# Designing a minibinder for a DUF1997 domain-containing protein from Parvularcula

Target sequence: MADEQTPYENLRTAISAYGEAAMENFLRCRAFGHAVAVGLNGYLKAPQACVSLVPPDGPFNPAETYGDKAFSYDPARPIRLEPIAFGISVTVPNEEDSGSLWIRSAVMVEVKDERFEVMVANQPIVRVPLEFTGNLEPVYETLMAEFLRMFRKELADFGDPKYQNRIGFVPLLPEESE

Starting binder sequence: SGKKIVEDKLEEAKDHPKAEELRQLAEYIKANADKMTPEQLIKKMKEAWSIAAEVFAPKNIAAFYTFMNGLIQWVQ

Every structure and binding effect described here is a computed prediction, not a measurement.

## Pro58 to Asp and Asn69 to Gln

Does predicted binding drop in this mutant? No, it climbs. Asn69, in the binder's fourth helix, hydrogen-bonds to target Tyr73 and the backbone of Pro75 and Arg77. The longer Gln gives up Tyr73 but reaches the backbone of target Ile79 and packs against Pro78 and Ile79. Asp58 has no steady contact, though nearby binder Phe56 and Lys59 gain backbone hydrogen bonds to target Arg12. Either mutation could be responsible, and both enter the parent sequence, the best design so far.

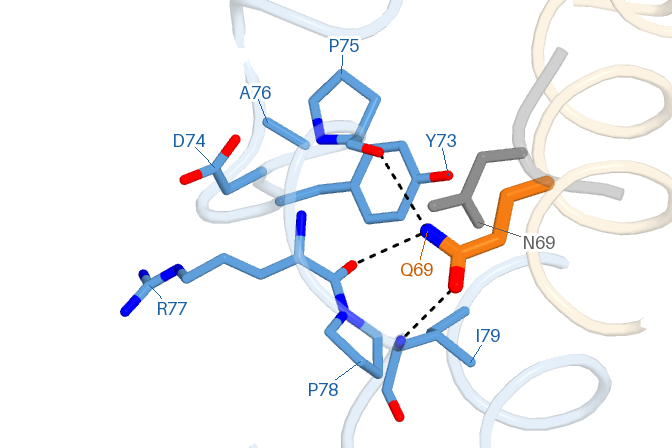
Asn69 to Gln beside target residues Tyr73 to Ile79, with the old side chain gray, the new one orange and target residues blue. These views use one predicted model apiece and draw its polar contacts as dashes; a bond that most other predictions lack is treated as absent in the text.

## Asp58 to Pro and Tyr65 to Phe

Is this mutant expected to keep, gain or lose binding? It is likely to lose a great deal. Without Tyr's hydroxyl, Phe65 still packs against target Ile15 and Gly19 but loses the hydrogen bonds to their backbone, along with contact with Pro78 and Ile79. With Pro58 restored, the new bonds to target Arg12 also disappear. The two effects cannot be separated here, and the parent sequence stays.

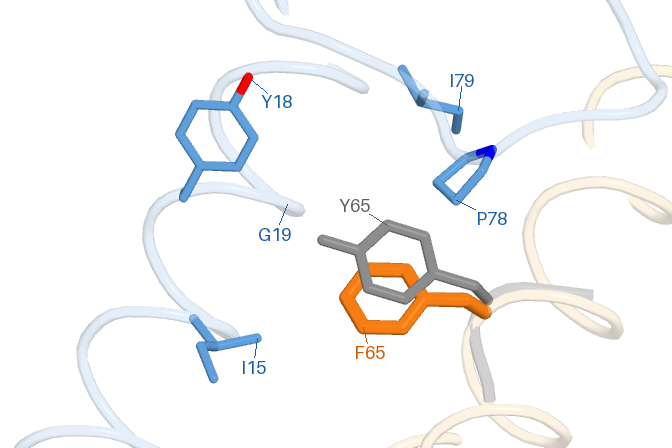
Tyr65 to Phe near target Ile15, Gly19, Pro78 and Ile79.

## Ile72 to Met and Gln76 to Asn

Is this mutant predicted to be a stronger binder? No, a weaker one. Met72 keeps Ile's packing against target Met23 and Phe26 and adds Tyr73, but loses a backbone hydrogen bond to Arg30. At the binder's tip, the shorter Asn76 bonds to target Arg30 instead of the Asp68 backbone. Binder Gln69 also loses its bond to target Ile79. Neither mutation is kept.

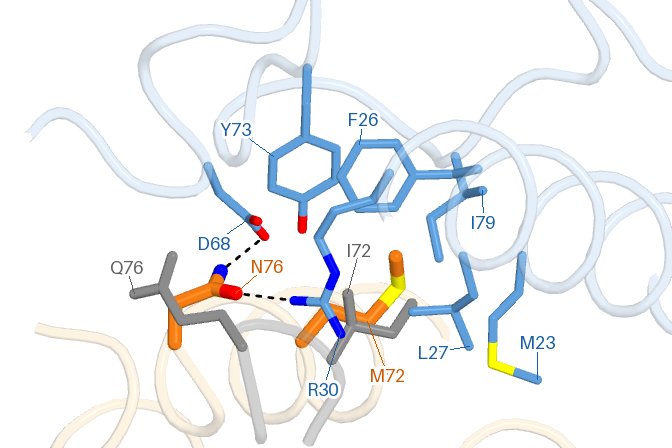
Ile72 to Met and Gln76 to Asn near target Met23, Phe26, Arg30 and Asp68.

## Ala57 to Pro and Tyr65 to Ala

Do these mutations help or harm predicted binding? They harm it severely. Ala65 is too small to span target Ile15, Gly19, Pro78 and Ile79 as Tyr does, and makes no steady contact. Pro57 loses Ala's slight contact with target Arg12, and its neighbours' backbone bonds to Arg12 vanish. Both an emptied patch and a disturbed end of the third helix are plausible causes. The parent sequence is unchanged.

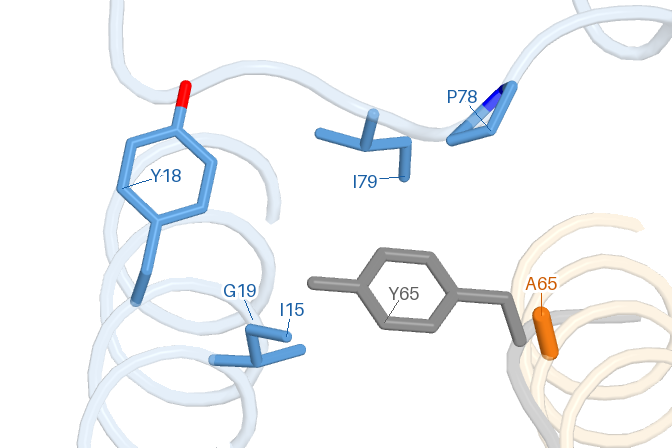
Tyr65 to Ala near target Ile15, Gly19, Pro78 and Ile79.

## Lys46 to Met, Ile61 to Val and Ile72 to Tyr

Is predicted binding worse or better with these mutations? Far worse. The mutant has no reliable modelled position on the target, so only the old contacts offer clues. Met46 cannot form Lys's salt bridge with target Glu24, Val61 offers less surface to Arg12 and Ile15, and Tyr72 may be too bulky beside Met23 and Phe26. Any of these could matter, and all three are discarded.

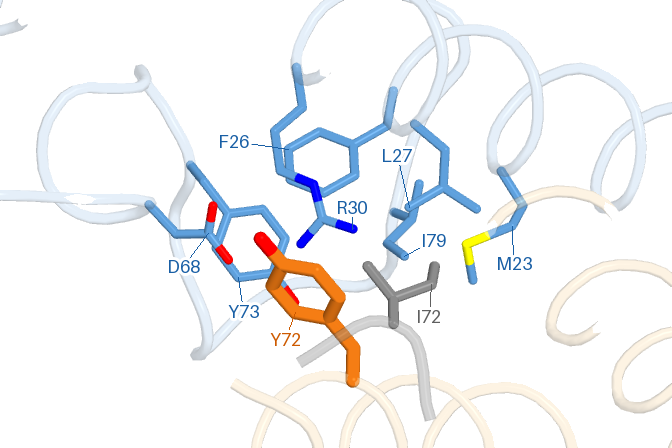
Ile72 to Tyr near target Met23, Phe26, Leu27 and Arg30.

## Pro38 to Leu and Tyr65 to Phe

Does predicted binding fall in this mutant? No, it rises. In the binder's third helix, Pro38 touches target Ala31, while the longer Leu also reaches Arg28. Phe65 again gives up the hydroxyl's hydrogen bonds, but packs against target Ile15, Gly19 and Ile79. The hydroxyl therefore seems dispensable, which casts suspicion on Pro58 in the earlier pairing. Both mutations join the parent sequence.

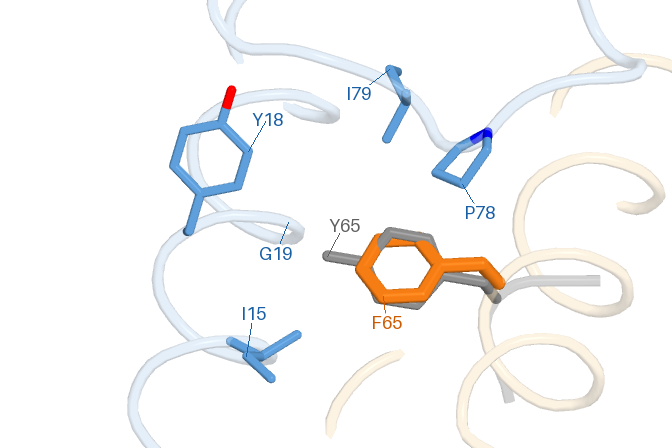
Tyr65 to Phe with target Ile15, Tyr18, Gly19, Pro78 and Ile79.

## Lys46 to Arg and Gln76 to Pro

Should we expect this mutant to keep, gain or lose binding? It is likely to lose binding. Arg46 preserves the positive charge but moves the salt bridge from target Glu24 to Glu20. Pro76, lacking Gln's side-chain amide, loses the hydrogen bond to target Asp68 and only grazes Arg30. The binder's backbone bonds to target Arg12 go too. Neither mutation can be singled out, and neither is kept.

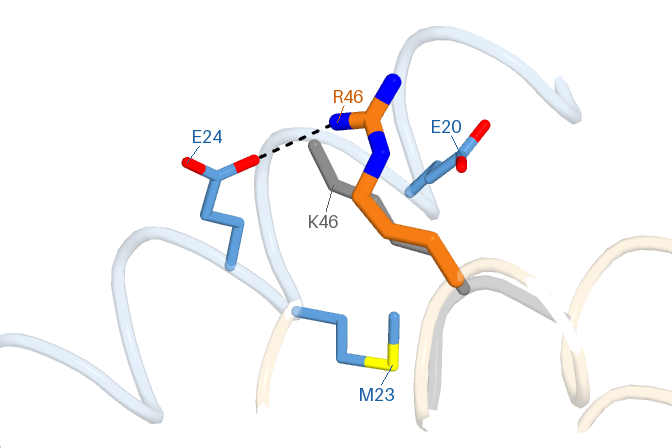
Lys46 to Arg near target Glu20, Met23 and Glu24.

## Phe56 to Glu and Gln69 to Met

Does this mutant bind more strongly in the prediction? No, much more weakly. Met69 lies along the target loop, touching Tyr73, Pro75 and Arg77 to Ile79, but cannot replace Gln's hydrogen bonds to its backbone. Glu56 loses Phe's backbone bond to target Arg12 and hardly meets that residue despite its opposite charge. Covering the loop without satisfying its polar groups may be costly, though Glu56 could share the blame. The parent sequence stands.

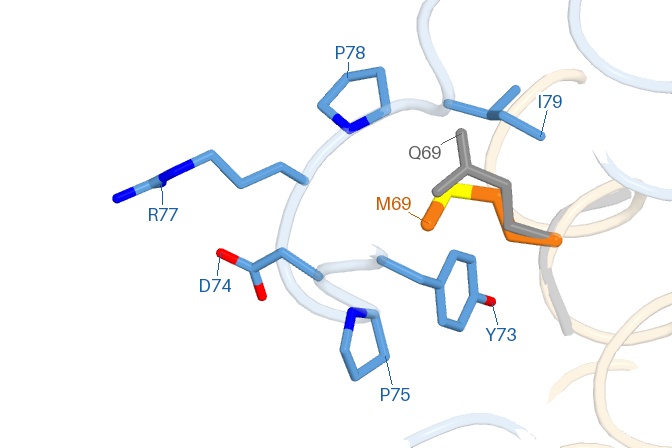
Gln69 to Met beside target residues Tyr73, Pro75 and Arg77 to Ile79.

## Gly2 to Ala

Does this mutation help or harm predicted binding? It helps. Position 2 lies in the binder's first helix, and neither residue makes steady contact with the target, so contacts do not explain the gain. Ala favors helices more than Gly does and may steady the fold. Ala2 is carried forward.

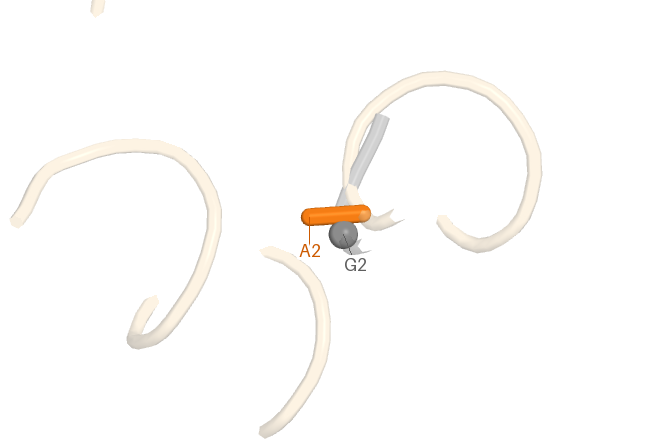
Gly2 to Ala, with no target residue close enough to be drawn.

## Asn60 to Asp, Ile72 to Met and Gln76 to Asn

Is binding expected to be worse or better in this mutant? Worse. Loop position 60 only brushes target Arg12, whether it is Asn or negatively charged Asp. Met72 keeps contact with target Met23 and Phe26 but loses the backbone bond to Arg30, and Asn76 exchanges Asp68 for Arg30. Binder Gln69 loses its packing against target Pro78 and its bond to Ile79. None of the three is kept.

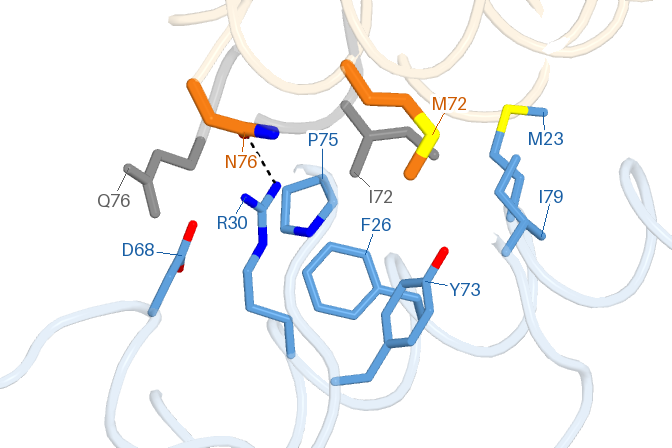
Ile72 to Met and Gln76 to Asn near target Met23, Phe26, Arg30 and Asp68.

## Ile72 to Met

Does predicted binding drop with this single mutation? Yes, it drops. Met72 keeps target Met23 and the backbone bond to Arg30, but trades Phe26 for Ile79. Compact, branched Ile probably fits this hydrophobic patch better than flexible Met, which may also help explain the earlier Met72 mutants. Ile72 stays.

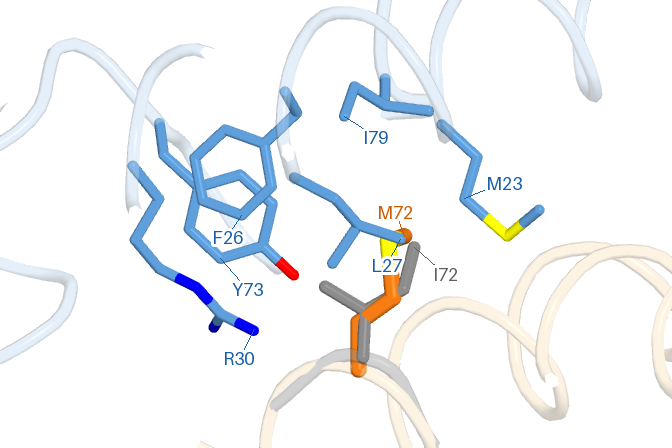
Ile72 to Met near target Met23, Phe26, Arg30 and Ile79.

## Ile72 to Met and Gln76 to Asn on the current parent sequence

Is this pair now expected to keep, gain or lose binding? It is likely to lose binding. Met72 touches target Phe26 this time, so losing that contact cannot be Met's whole problem. The bond to target Arg30 passes from the backbone of position 72 to Asn76, which leaves Asp68, and binder Gln69 again loosens from target Pro78 and Ile79. Since Met72 alone is unfavorable, Asn76's share is unclear. Both are dropped.

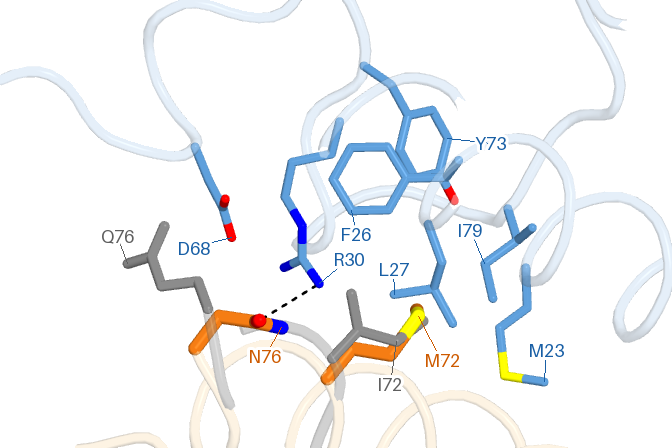
Ile72 to Met and Gln76 to Asn with target Met23, Phe26, Arg30 and Asp68.

## Asp58 to Pro and Gln76 to Asn

Is this mutant a stronger binder in the model? No, a far weaker one. Asn76 loses Gln's bond to target Asp68 and merely rests against Arg30. Pro58 skims target Arg12, which gains a backbone bond from binder Ala57 but loses its contacts with Phe56, Lys59 and Ile61. Both mutants that restore Pro58 fare very poorly, suggesting that its rigid ring distorts this helix end, although it is never tested alone. The parent sequence stays.

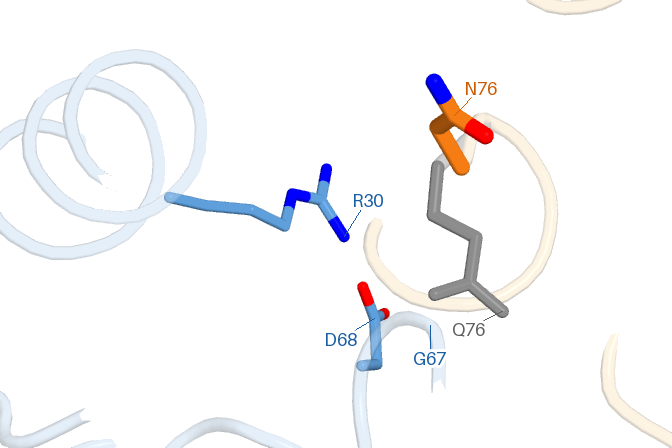
Gln76 to Asn near target Arg30, Gly67 and Asp68.

## Leu41 to Phe, Phe64 to Leu and Gly70 to Ala

Do these mutations help or harm modelled binding? They help. The larger Phe41 reaches target Leu27, which Leu41 does not steadily touch, and binder Ile72 now packs there too. Leu64 keeps Phe's contact with target Ser16, while Ala70, which like Gly has no steady contact, may firm up the fourth helix.

At target Arg12, a salt bridge from binder Asp58 replaces the backbone bonds from Phe56 and Lys59, and binder Gln76 gains a hydrogen bond to target Arg30. The credit cannot be divided, and all three mutations enter the parent sequence.

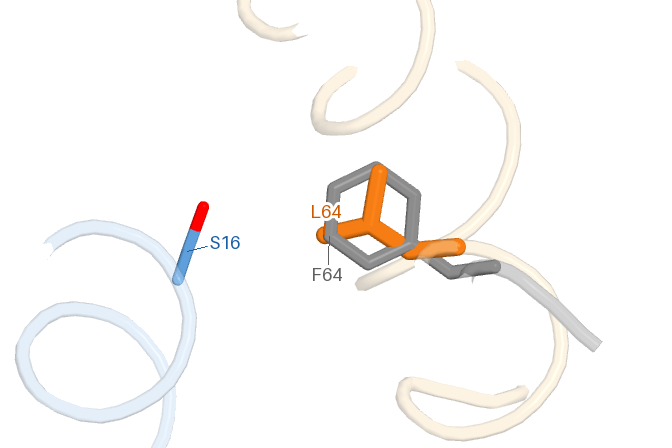
Phe64 to Leu beside target Ser16.

## Trp49 to Tyr

Is predicted binding worse or better with this mutation? Worse. Trp49, in the third helix, covers target Gly19, Glu20 and Met23 and hydrogen-bonds to Ser16. Tyr keeps much of this and adds a bond to the Glu20 backbone, but binder Lys46, Phe65 and Ile72 lose packing against target Glu20, Ile79 and Phe26, respectively. Trp's broader ring probably seats both helices better, and it is retained.

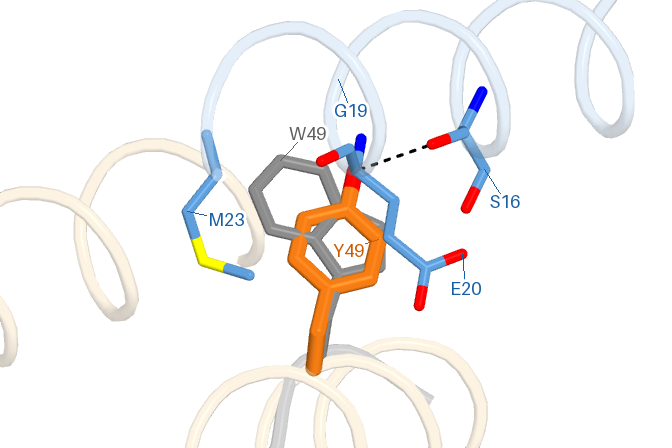
Trp49 to Tyr against target Ser16, Gly19, Glu20 and Met23.

## Lys46 to Arg and Phe65 to Lys

Does predicted binding decline in this mutant? Yes, sharply. Arg46 forms salt bridges with both target Glu20 and Glu24, where Lys bridges only to Glu24. Lys65, however, keeps just Pro78 of Phe's target contacts, losing Ile15, Gly19 and Ile79. The bridge from binder Asp58 to target Arg12 also breaks. A charge on this nonpolar patch is the likelier culprit, though Arg46 is not cleared. Neither is kept.

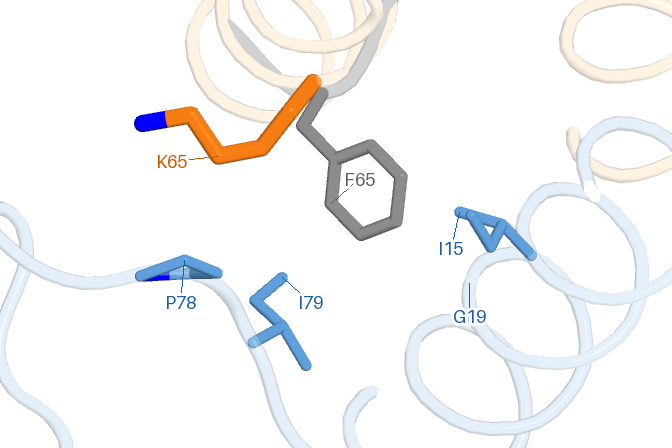
Phe65 to Lys near target Ile15, Gly19, Pro78 and Ile79.

## Phe65 to Val and Met68 to Asp

Would this mutant be expected to keep, gain or lose binding? It is likely to lose binding. Val65 is hydrophobic but short, and of Phe's target contacts it holds only Pro78. Binder Asp68 packs against target Met23, which Met68 hardly reaches, but places a charge against a nonpolar side chain. Either change could be costly, and the parent sequence remains.

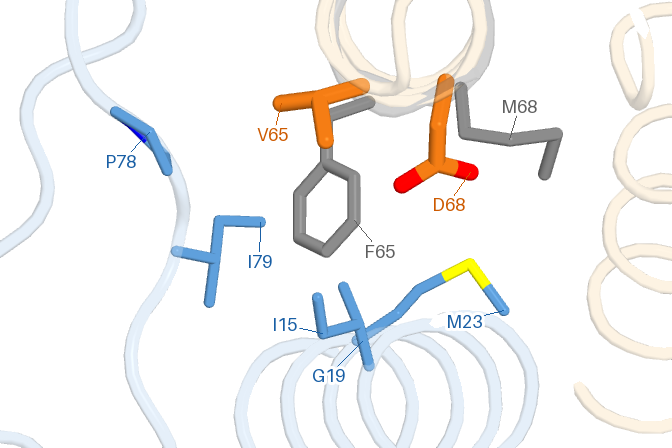
Phe65 to Val and Met68 to Asp near target Ile15, Gly19, Met23, Pro78 and Ile79.

## Gln69 to Tyr and Gln76 to Leu

Is this mutant predicted to bind more strongly? No, more weakly. Tyr69 packs along target Arg77 to Ile79 and keeps the bond to the Ile79 backbone, but loses those to Pro75 and Arg77. Its bulk may displace binder Phe65, which leaves target Pro78 and Ile79. Leu76 touches target Arg30 without Gln's hydrogen bond. Both mutations sacrifice polar contacts, and neither is kept.

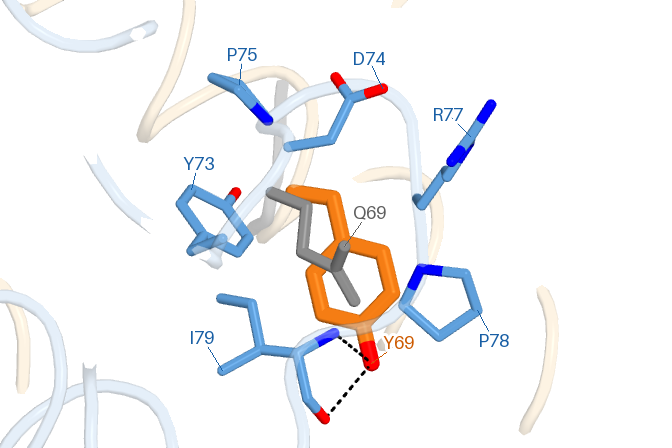
Gln69 to Tyr beside target residues Tyr73, Pro75 and Arg77 to Ile79.

## The best design and what the target favors

The best design is the mutant that adds Phe41, Leu64 and Ala70 to the earlier Ala2, Leu38, Asp58, Phe65 and Gln69. It is predicted to bind far better than the starting binder, with a confidently modelled interface.

Final binder sequence: SAKKIVEDKLEEAKDHPKAEELRQLAEYIKANADKMTLEQFIKKMKEAWSIAAEVFADKNIAALFTFMQALIQWVQ

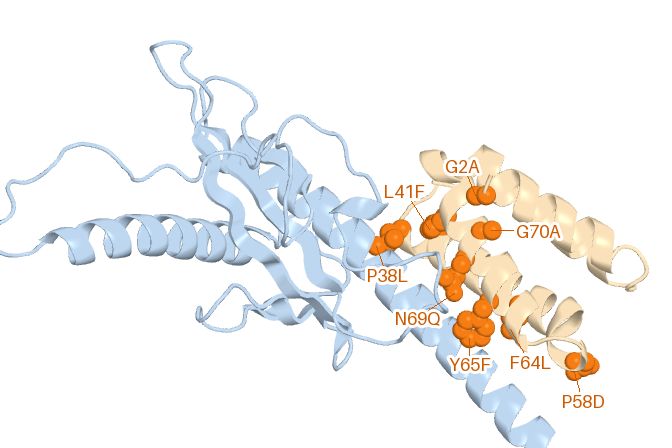
The whole final complex, with the target pale blue, the binder pale orange and the side chains that differ from the start as orange spheres.

The predictions favor a hydrophobic core supplied by the binder's third and fourth helices. Phe41, Ile42, Met45 and Ile72 gather around target Met23, Phe26 and Leu27, with Leu38 extending to Ala31 and Phe132. Two positions prefer large aromatic rings: Trp49 over target Gly19 to Met23, and Phe or Tyr at 65 between target Ile15 and Ile79.

Around this core, the favored side chains are polar. Binder Gln69 hydrogen-bonds to the target loop's backbone at Pro75, Arg77 and Ile79, and Gln76 to target Arg30. Binder Glu39, Lys46 and Asp58 pair with the opposite charges of target Arg28, Glu24 and Arg12. Away from the interface, Ala is preferred to Gly at binder position 2.

The clearest changes to avoid are Met at binder position 72 and Tyr at 49, each unfavorable alone. Combined mutations also argue, less directly, against Pro at 57 or 58, small or charged residues at 65, and replacing Gln at 69 or 76 with side chains that give up its hydrogen bonds.